Side-chain changes in a minibinder against a Rap1a immunity protein domain

The target was a Rap1a immunity protein domain-containing protein from Bosea sp. OK403.

Target sequence: MRGFGFLIGSALLLASPAVRAAELKAGPLFVICSATNERIASNCQAFTEGFVLGLAGAGAICPPPDAYKDVIKDLVRLPRAEIGDKTVAELLVPRLRVRYPCSGV

Starting binder sequence: MSEESEREIENAEILGGLSMIGNVVNSPESSEESEREVVAGLARMFSRRLLRRIARALRGFFPEEDARRLERILREELA

Predicted structure:
């Protein structure tokens, strides 16, 4: 069991949520999703589709198949102040939970 | 936030990254140059720790030849 390393590391690392929160920033995602270059913009679709699918597969949200299109539209319209230094998780997960709840759970 | 929720979110982030790579690898215009370009893009988005997790996941997502090539490119980026 990994409890010993987890317990010691937990007291320090779990008390520091900023370490995990800084790992995937929303700013760079906003940049590629706002890009006019088609190859770069297709990466926005690929990331967003995979991220939404990953949350859906975990049962965290229950989106329709094309949800990524609305997610991208909403993301690119956000003011930069709202994006700030947030992670993708901080910016998107609460919004996705509100928009695509799993009512049958 | 629970540890299970954080793990689920992290797995979704990794799947997003793998999907970006797959978008390039499965393109008819794929080349090692385009693969290096998407990996550089990932490095601007993902921490080094998450990139290592993506590298370890390649074998489960791509044919062996593609996974080996992508692992090399990712390791060069991480060096």
């Amino acid at each position: 069991m990994r409890g010993f390393g987890f317990l010691i590391g937990s007291a320090l690392l779990l008390a520091s949520p900023a370490v995990r929160a800084a790992e995937l920033k929303a700013g760079p995602l906003f940049v590629i999703c706002s890009a006019t270059n088609e190859r770069i913009a297709s990466n926005c679709q690929a990331f967003t589709e995979g991220f939404v699918l990953g949350l859906a597969g975990a049962g965290a949200i229950c989106p329709p198949p094309d949800a990524y299109k609305d997610v991208i539209k909403d993301l690119v319209r956000l003011p930069r102040a709202e994006i700030g230094d947030k992670t993708v998780a901080e910016l998107l997960v609460p919004r996705l939970r509100v928009r695509y709840p799993c009512s049958g759970v | 936030m629970s540890e299970e929720s954080e793990r689920e979110i992290e797995n979704a982030e990794i799947l997003g990254g793998l999907s970006m790579i797959g978008n390039v690898v499965n393109s008819p215009e794929s080349s090692e140059e385009s693969e290096r370009e998407v990996v550089a893009g990932l490095a601007r988005m993902f921490s080094r720790r998450l990139l290592r997790r993506i590298a370890r996941a390649l074998r489960g997502f791509f044919p062996e030849e593609d996974a080996r090539r992508l692992e090399r490119i990712l390791r060069e980026e991480l060096a």

All structures and binding effects described here were computed, and none was measured.

The first variant, Asn23→Gln in binder helix 1, was predicted to bind worse than the starting design. Both amides hydrogen-bonded to target Ser42 and lay against Ala46, and glutamine also packed on Ser42. With nothing lost, the contacts did not explain the decline.

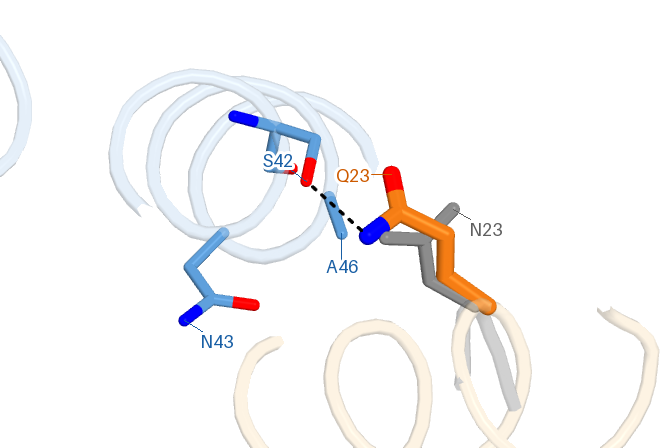
Asn23→Gln near target Ser42, Asn43 and Ala46, with the old binder laid onto the new pose (old side chain gray, new orange, target residues blue). These views use one predicted model apiece and draw its polar contacts as dashes; the text follows the consensus of the predictions, so the two can differ.

Gly17→Glu in helix 1 and Glu37→Tyr in helix 2 together gave a far poorer predicted binder, which could not be placed reliably on the target. Gly17 had grazed target Phe47, and Glu37 had formed a salt bridge with target Arg39. Either a charge near the aromatic ring or removal of the acid could have been responsible.

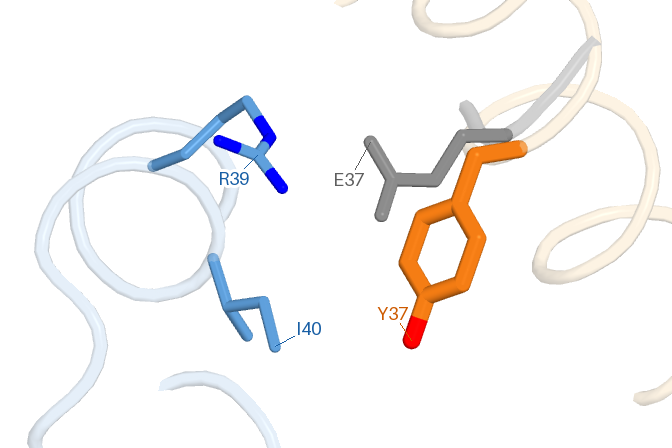
Glu37→Tyr near target Arg39 and Ile40, laid onto the earlier design's pose.

Ile9→Phe, in helix 1, came out far behind in the prediction. Isoleucine had rested on target Val93, while phenylalanine reached Leu55 as well. The wider contact brought no benefit, perhaps because the rigid ring fitted this hydrophobic patch poorly.

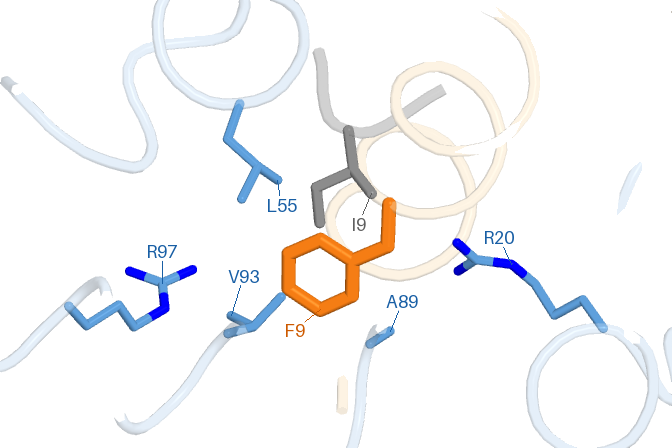
Ile9→Phe near target Leu55, Ala89 and Val93.

A variant combining Gly16→Gln in helix 1 with Glu37→Lys was predicted to bind much worse and had no dependable pose. Gly16 had lightly touched target Ala46, Phe47, Gly50 and Phe51, where glutamine may have lacked room. Lysine also put a positive charge where Glu37 had paired with target Arg39, so the cause was ambiguous.

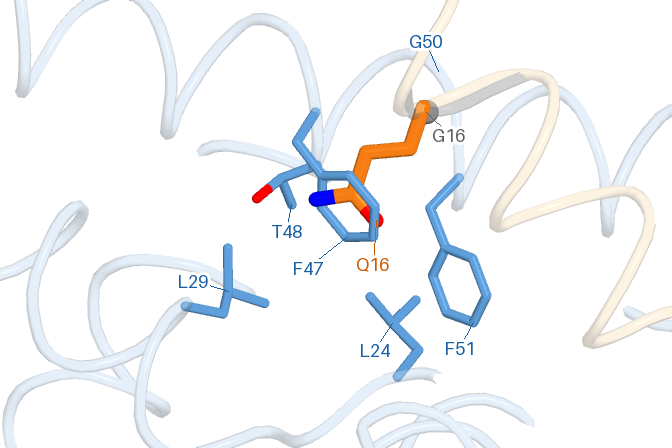
Gly16→Gln near target Phe47, Gly50 and Phe51, laid onto the earlier design's pose.

Ser19→Trp in helix 1, with Phe46→Lys in the loop after helix 2, fell far behind in the prediction, leaving the binding geometry uncertain. Ser19 had sat against target Ala46, and Phe46 against target Leu24 and Phe47. Tryptophan may have been too bulky, and lysine was an unlikely substitute for a ring on a nonpolar surface.

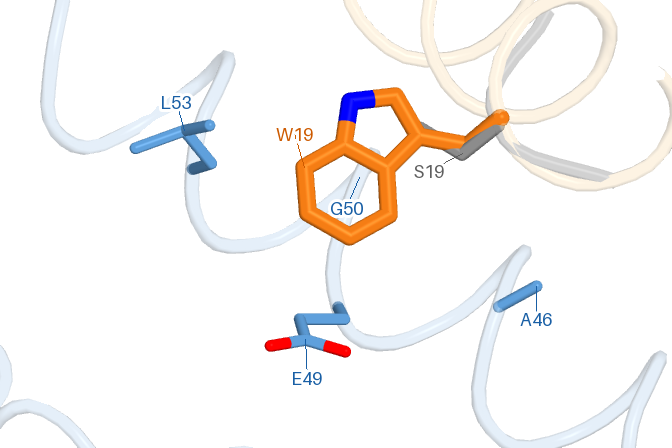
Ser19→Trp near target Ala46, Glu49, Gly50 and Leu53, laid onto the earlier design's pose.

Pairing Glu8→Gly with Ala12→Lys, both in helix 1, produced a much poorer predicted binder with no settled position. Glu8 had touched target Ala58, and Ala12 had nestled against target Phe51, Gly54 and Leu55. A long, charged side chain probably did not fit where that methyl group had been, although glycine could also have loosened the helix.

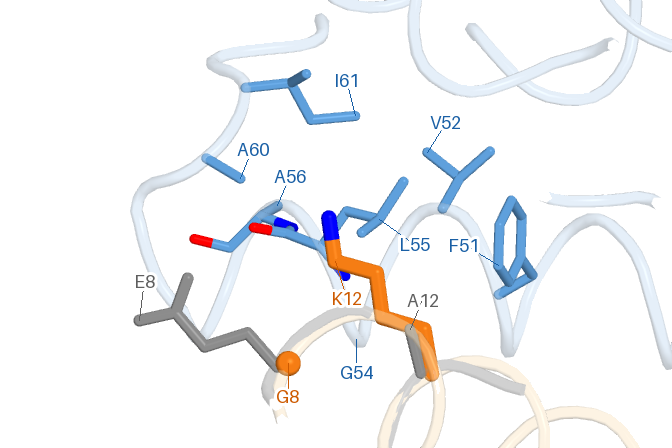
Ala12→Lys and Glu8→Gly near target Phe51, Gly54 and Leu55, laid onto the earlier design's pose.

With Met45→Tyr in helix 2, predicted binding was far worse. Methionine had filled a hydrophobic site formed by target Leu24, Leu29, Ile32 and Phe47, whereas tyrosine met only Pro28. Binder Glu37 also lost its salt bridge, and binder Ser47 lost its packing and backbone hydrogen bond with target Glu23. The ring apparently could not follow the flexible methionine into the site and disturbed the surrounding interface.

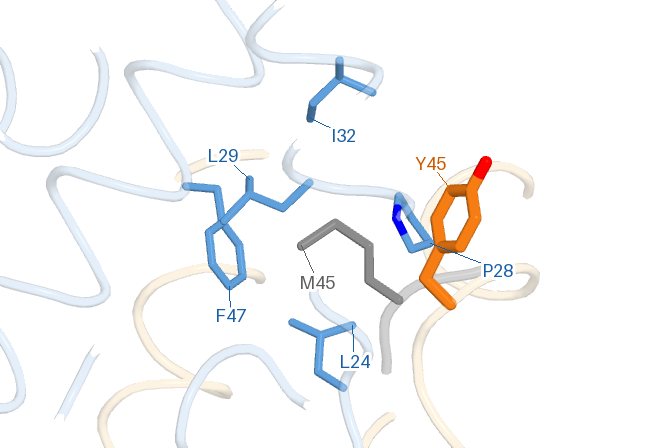
Met45→Tyr near target Leu24, Pro28, Leu29, Ile32 and Phe47.

The helix 1 changes Leu15→Tyr and Asn23→Asp came out behind in the prediction. Tyrosine stayed on target Gly50 but exchanged Leu53 for Gly54, while aspartate kept asparagine's contacts. Binder Glu8 gained a salt bridge to target Arg97, and binder Asn11 and Ser19 gained hydrogen bonds to the target backbone. These may not have offset the packing lost between binder Ile9 and target Val93 and between binder Ser47 and target Glu23.

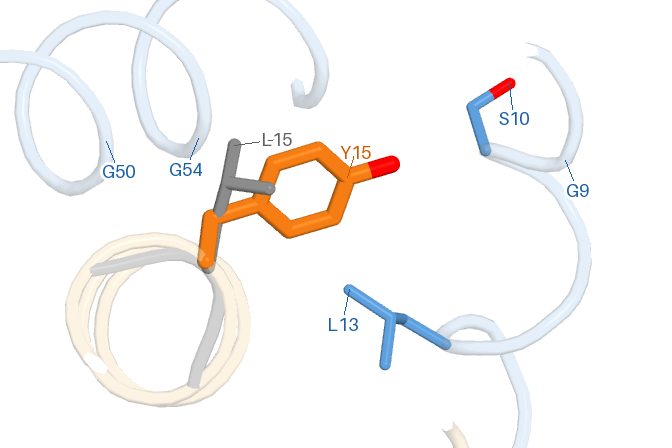
Leu15→Tyr near target Gly50 and Gly54, with the old binder laid onto the new pose.

Gly16→Lys alone was predicted to bind far worse, and no credible complex emerged. Glycine had allowed helix 1 to lie close to target Phe47, Gly50 and Phe51. Lysine presumably forced both bulk and charge into that narrow space.

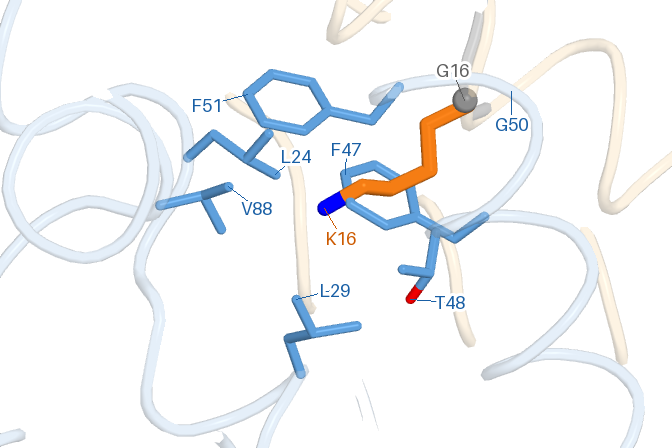
Gly16→Lys near target Phe47, Gly50 and Phe51, laid onto the earlier design's pose.

Glu13→Leu in helix 1 and Arg44→Met in helix 2 left predicted binding about level, and neither was kept. Leucine retained the packing on target Leu24 and Phe51 and added Val88, while methionine gave up arginine's faint contact with target Pro28. Binder Ser19 gained a hydrogen bond to the backbone of target Ala46, but binder Ser47 lost its backbone bond to target Glu23. Gains and losses may have cancelled.

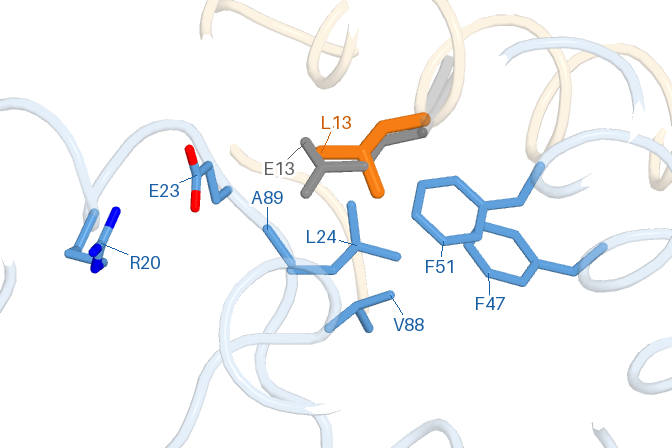
Glu13→Leu near target Leu24, Phe51 and Val88.

Gly16→His yielded a far poorer predicted binder, again without a trustworthy pose. Histidine is shorter than lysine and usually neutral, so crowding against the target helix around Phe47 and Gly50 was the simplest explanation for all the substitutions at this position.

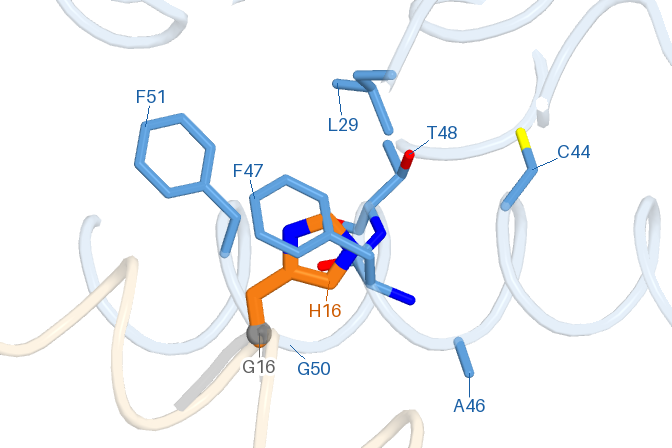
Gly16→His near target Ala46, Phe47, Gly50 and Phe51, laid onto the earlier design's pose.

Glu3→Arg in helix 1 plus Arg49→Lys in helix 3 was predicted to bind worse. Binder position 3 made no lasting target contact in either form. Arg49 had packed against target Glu23 and formed a salt bridge with it, whereas lysine lay on target Val19 and Ala21. The lost ion pair may have contributed, but the changes were not separated.

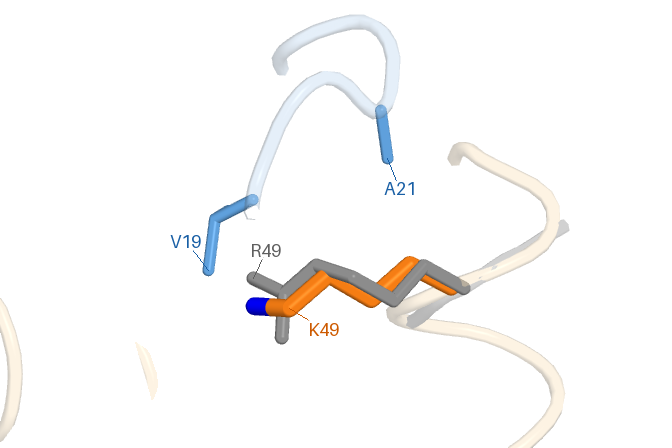
Arg49→Lys near target Val19 and Ala21, with the old binder laid onto the new pose.

Ile9→Ala finished far behind in the prediction, with its placement in doubt. A methyl group probably could not replace isoleucine's packing on target Val93. Taken with the phenylalanine variant, this suggested a site that needed an aliphatic side chain of intermediate size.

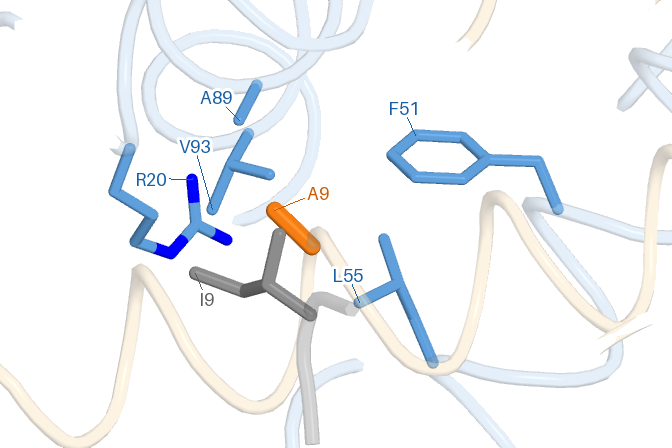
Ile9→Ala near target Phe51, Ala89 and Val93, laid onto the earlier design's pose.

Glu13→Ala was a better predicted binder and replaced the starting sequence as the working design. Glutamate had packed on target Leu24 and Phe51, and alanine kept only Phe51. The contacts did not account for the gain, though alanine favors helices and avoids placing an acid beside nonpolar residues.

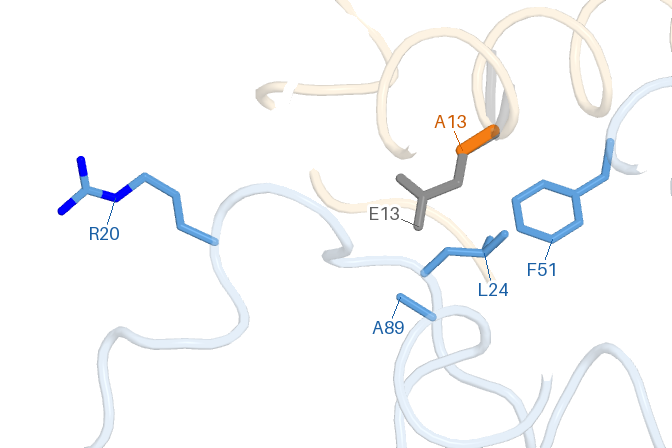
Glu13→Ala near target Leu24 and Phe51.

On that background, Ser19→Arg with Ala55→Arg in helix 3 came out ahead in the prediction and became the working design. Ser19 had only brushed target Ala46 and Gly50, but arginine packed on Gly50 and reached Glu49 to form a salt bridge. Binder Glu6 gained packing on target Pro17, and binder Met20 on target Ile32. Binder position 55 had no persistent target contact before or after, so the new ion pair was the likelier cause, although it was not tested alone.

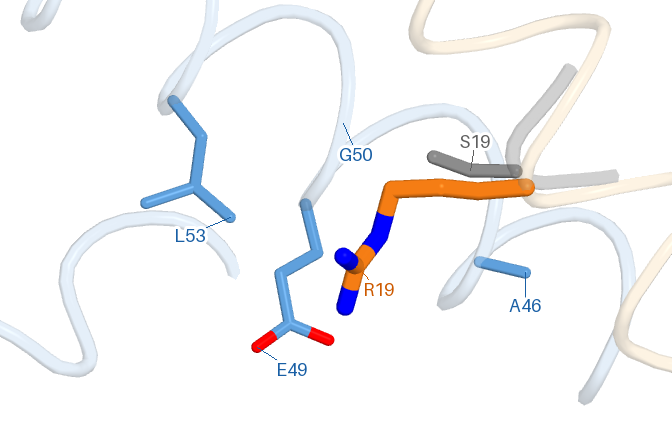
Ser19→Arg near target Ala46, Glu49, Gly50 and Leu53.

The reversal Ala13→Glu was predicted to bind about as well as the working design, which kept alanine. Glutamate regained target Leu24, and binder Arg19 picked up target Ala46. Meanwhile, binder Glu6 lost its packing on target Pro17 and Ala21, and binder Ile9 left target Phe51. Alanine's earlier advantage thus seemed to depend on the surrounding sequence.

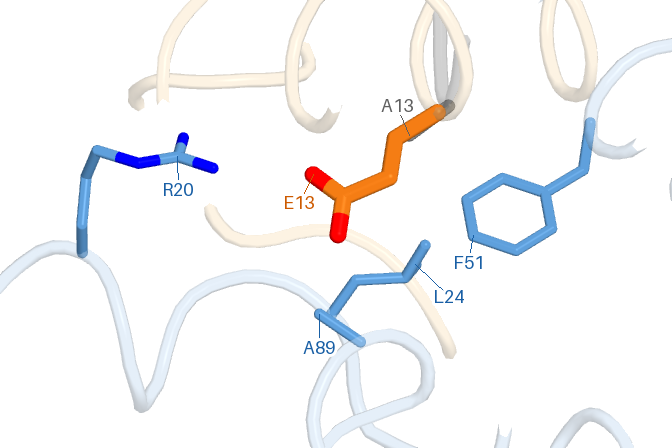
Ala13→Glu near target Leu24 and Phe51.

Glu29→Asp, in the loop after helix 1, made little difference to predicted binding and was not adopted. Glutamate had made no stable target contact, and aspartate only skimmed target Arg39. Binder Glu6 slipped off target Pro17, evidently at little cost.

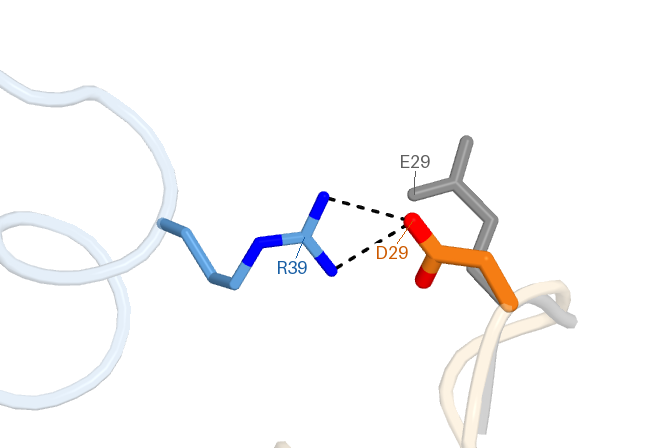
Glu29→Asp near target Arg39.

Glu6→Asp in helix 1 together with Glu37→Arg gave a poorer predicted binder. Glu6 had packed on target Pro17, Arg20 and Ala21, with a salt bridge to Arg20 and a hydrogen bond to the Ala21 backbone. The shorter aspartate scarcely reached Arg20. Arg37 lost the link to target Arg39, as expected for like charges, and the working design stood even though binder Glu29 took over that salt bridge and binder Arg19 gained packing on target Ala46.

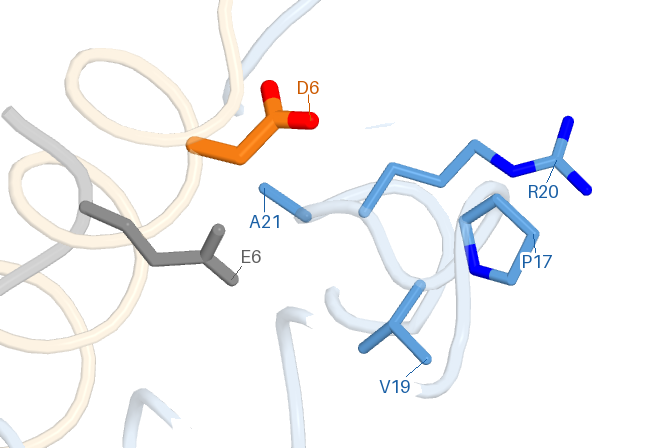
Glu6→Asp near target Pro17, Arg20 and Ala21.

Glu6→Arg with Arg49→Lys came out roughly even in the prediction and was not retained. Arg6 held none of glutamate's contacts, and Lys49 traded the salt bridge with target Glu23 for packing on Ala21. Binder Ser47 also lost packing and a hydrogen bond with target Glu23. The contacts did not explain this tolerance, but it suggested that neither salt bridge was essential and that position 37 may have mattered more in the preceding variant.

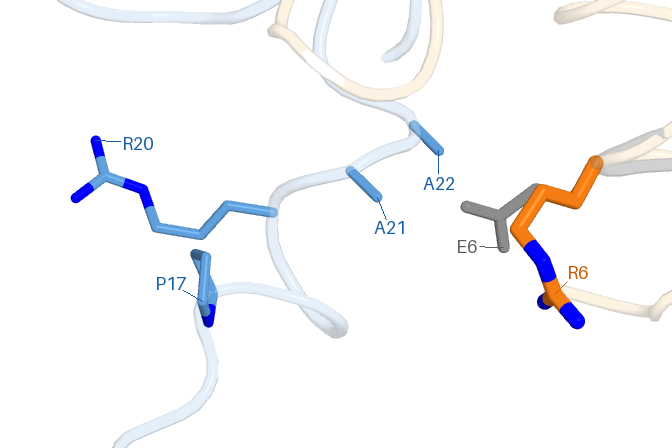
Glu6→Arg near target Pro17, Arg20 and Ala21.

The best design overall carried Glu13→Ala, Ser19→Arg and Ala55→Arg. It was predicted to bind far better than the starting design, and its interface was modelled with confidence.

Final binder sequence: MSEESEREIENAAILGGLRMIGNVVNSPESSEESEREVVAGLARMFSRRLLRRIRRALRGFFPEEDARRLERILREELA

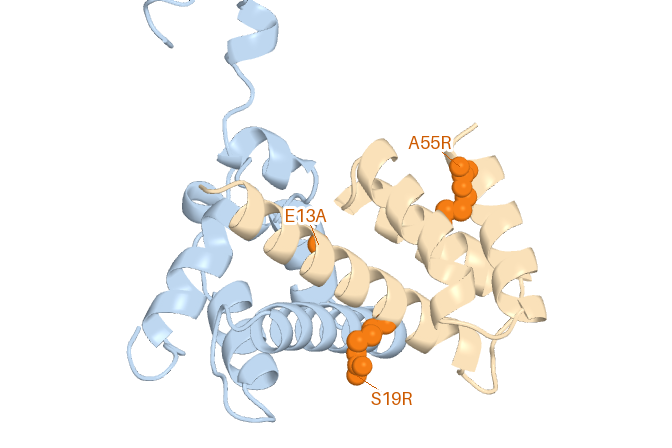
The final complex, with the target pale blue, the binder pale orange and side chains that differ from the start as orange spheres.

The predictions favored a close, largely nonpolar fit. The clearest preferences were binder Gly16 against target Phe47, Gly50 and Phe51, binder Ile9 against target Phe51, Ala89 and Val93, and flexible binder Met45 among target Leu24, Pro28, Leu29 and Phe47. Larger residues at any of these positions, or alanine at position 9, were strongly disfavored. The binder's small Ala12 and hydrophobic Leu15 and Phe46 were changed only in pairs, and Met20 never, so their importance was less certain.

Around this core, the predictions favored the short amide of binder Asn23 at target Ser42 and, in one background, alanine at binder position 13. They also supported a long basic residue at binder position 19 facing target Glu49 and an acid at binder position 37 facing target Arg39, although both inferences rested on paired changes. The salt bridges from binder Glu6 and Arg49 appeared more dispensable. The main things to avoid were bulk or charge in the tightly packed core, which additional contacts elsewhere could not be counted on to offset.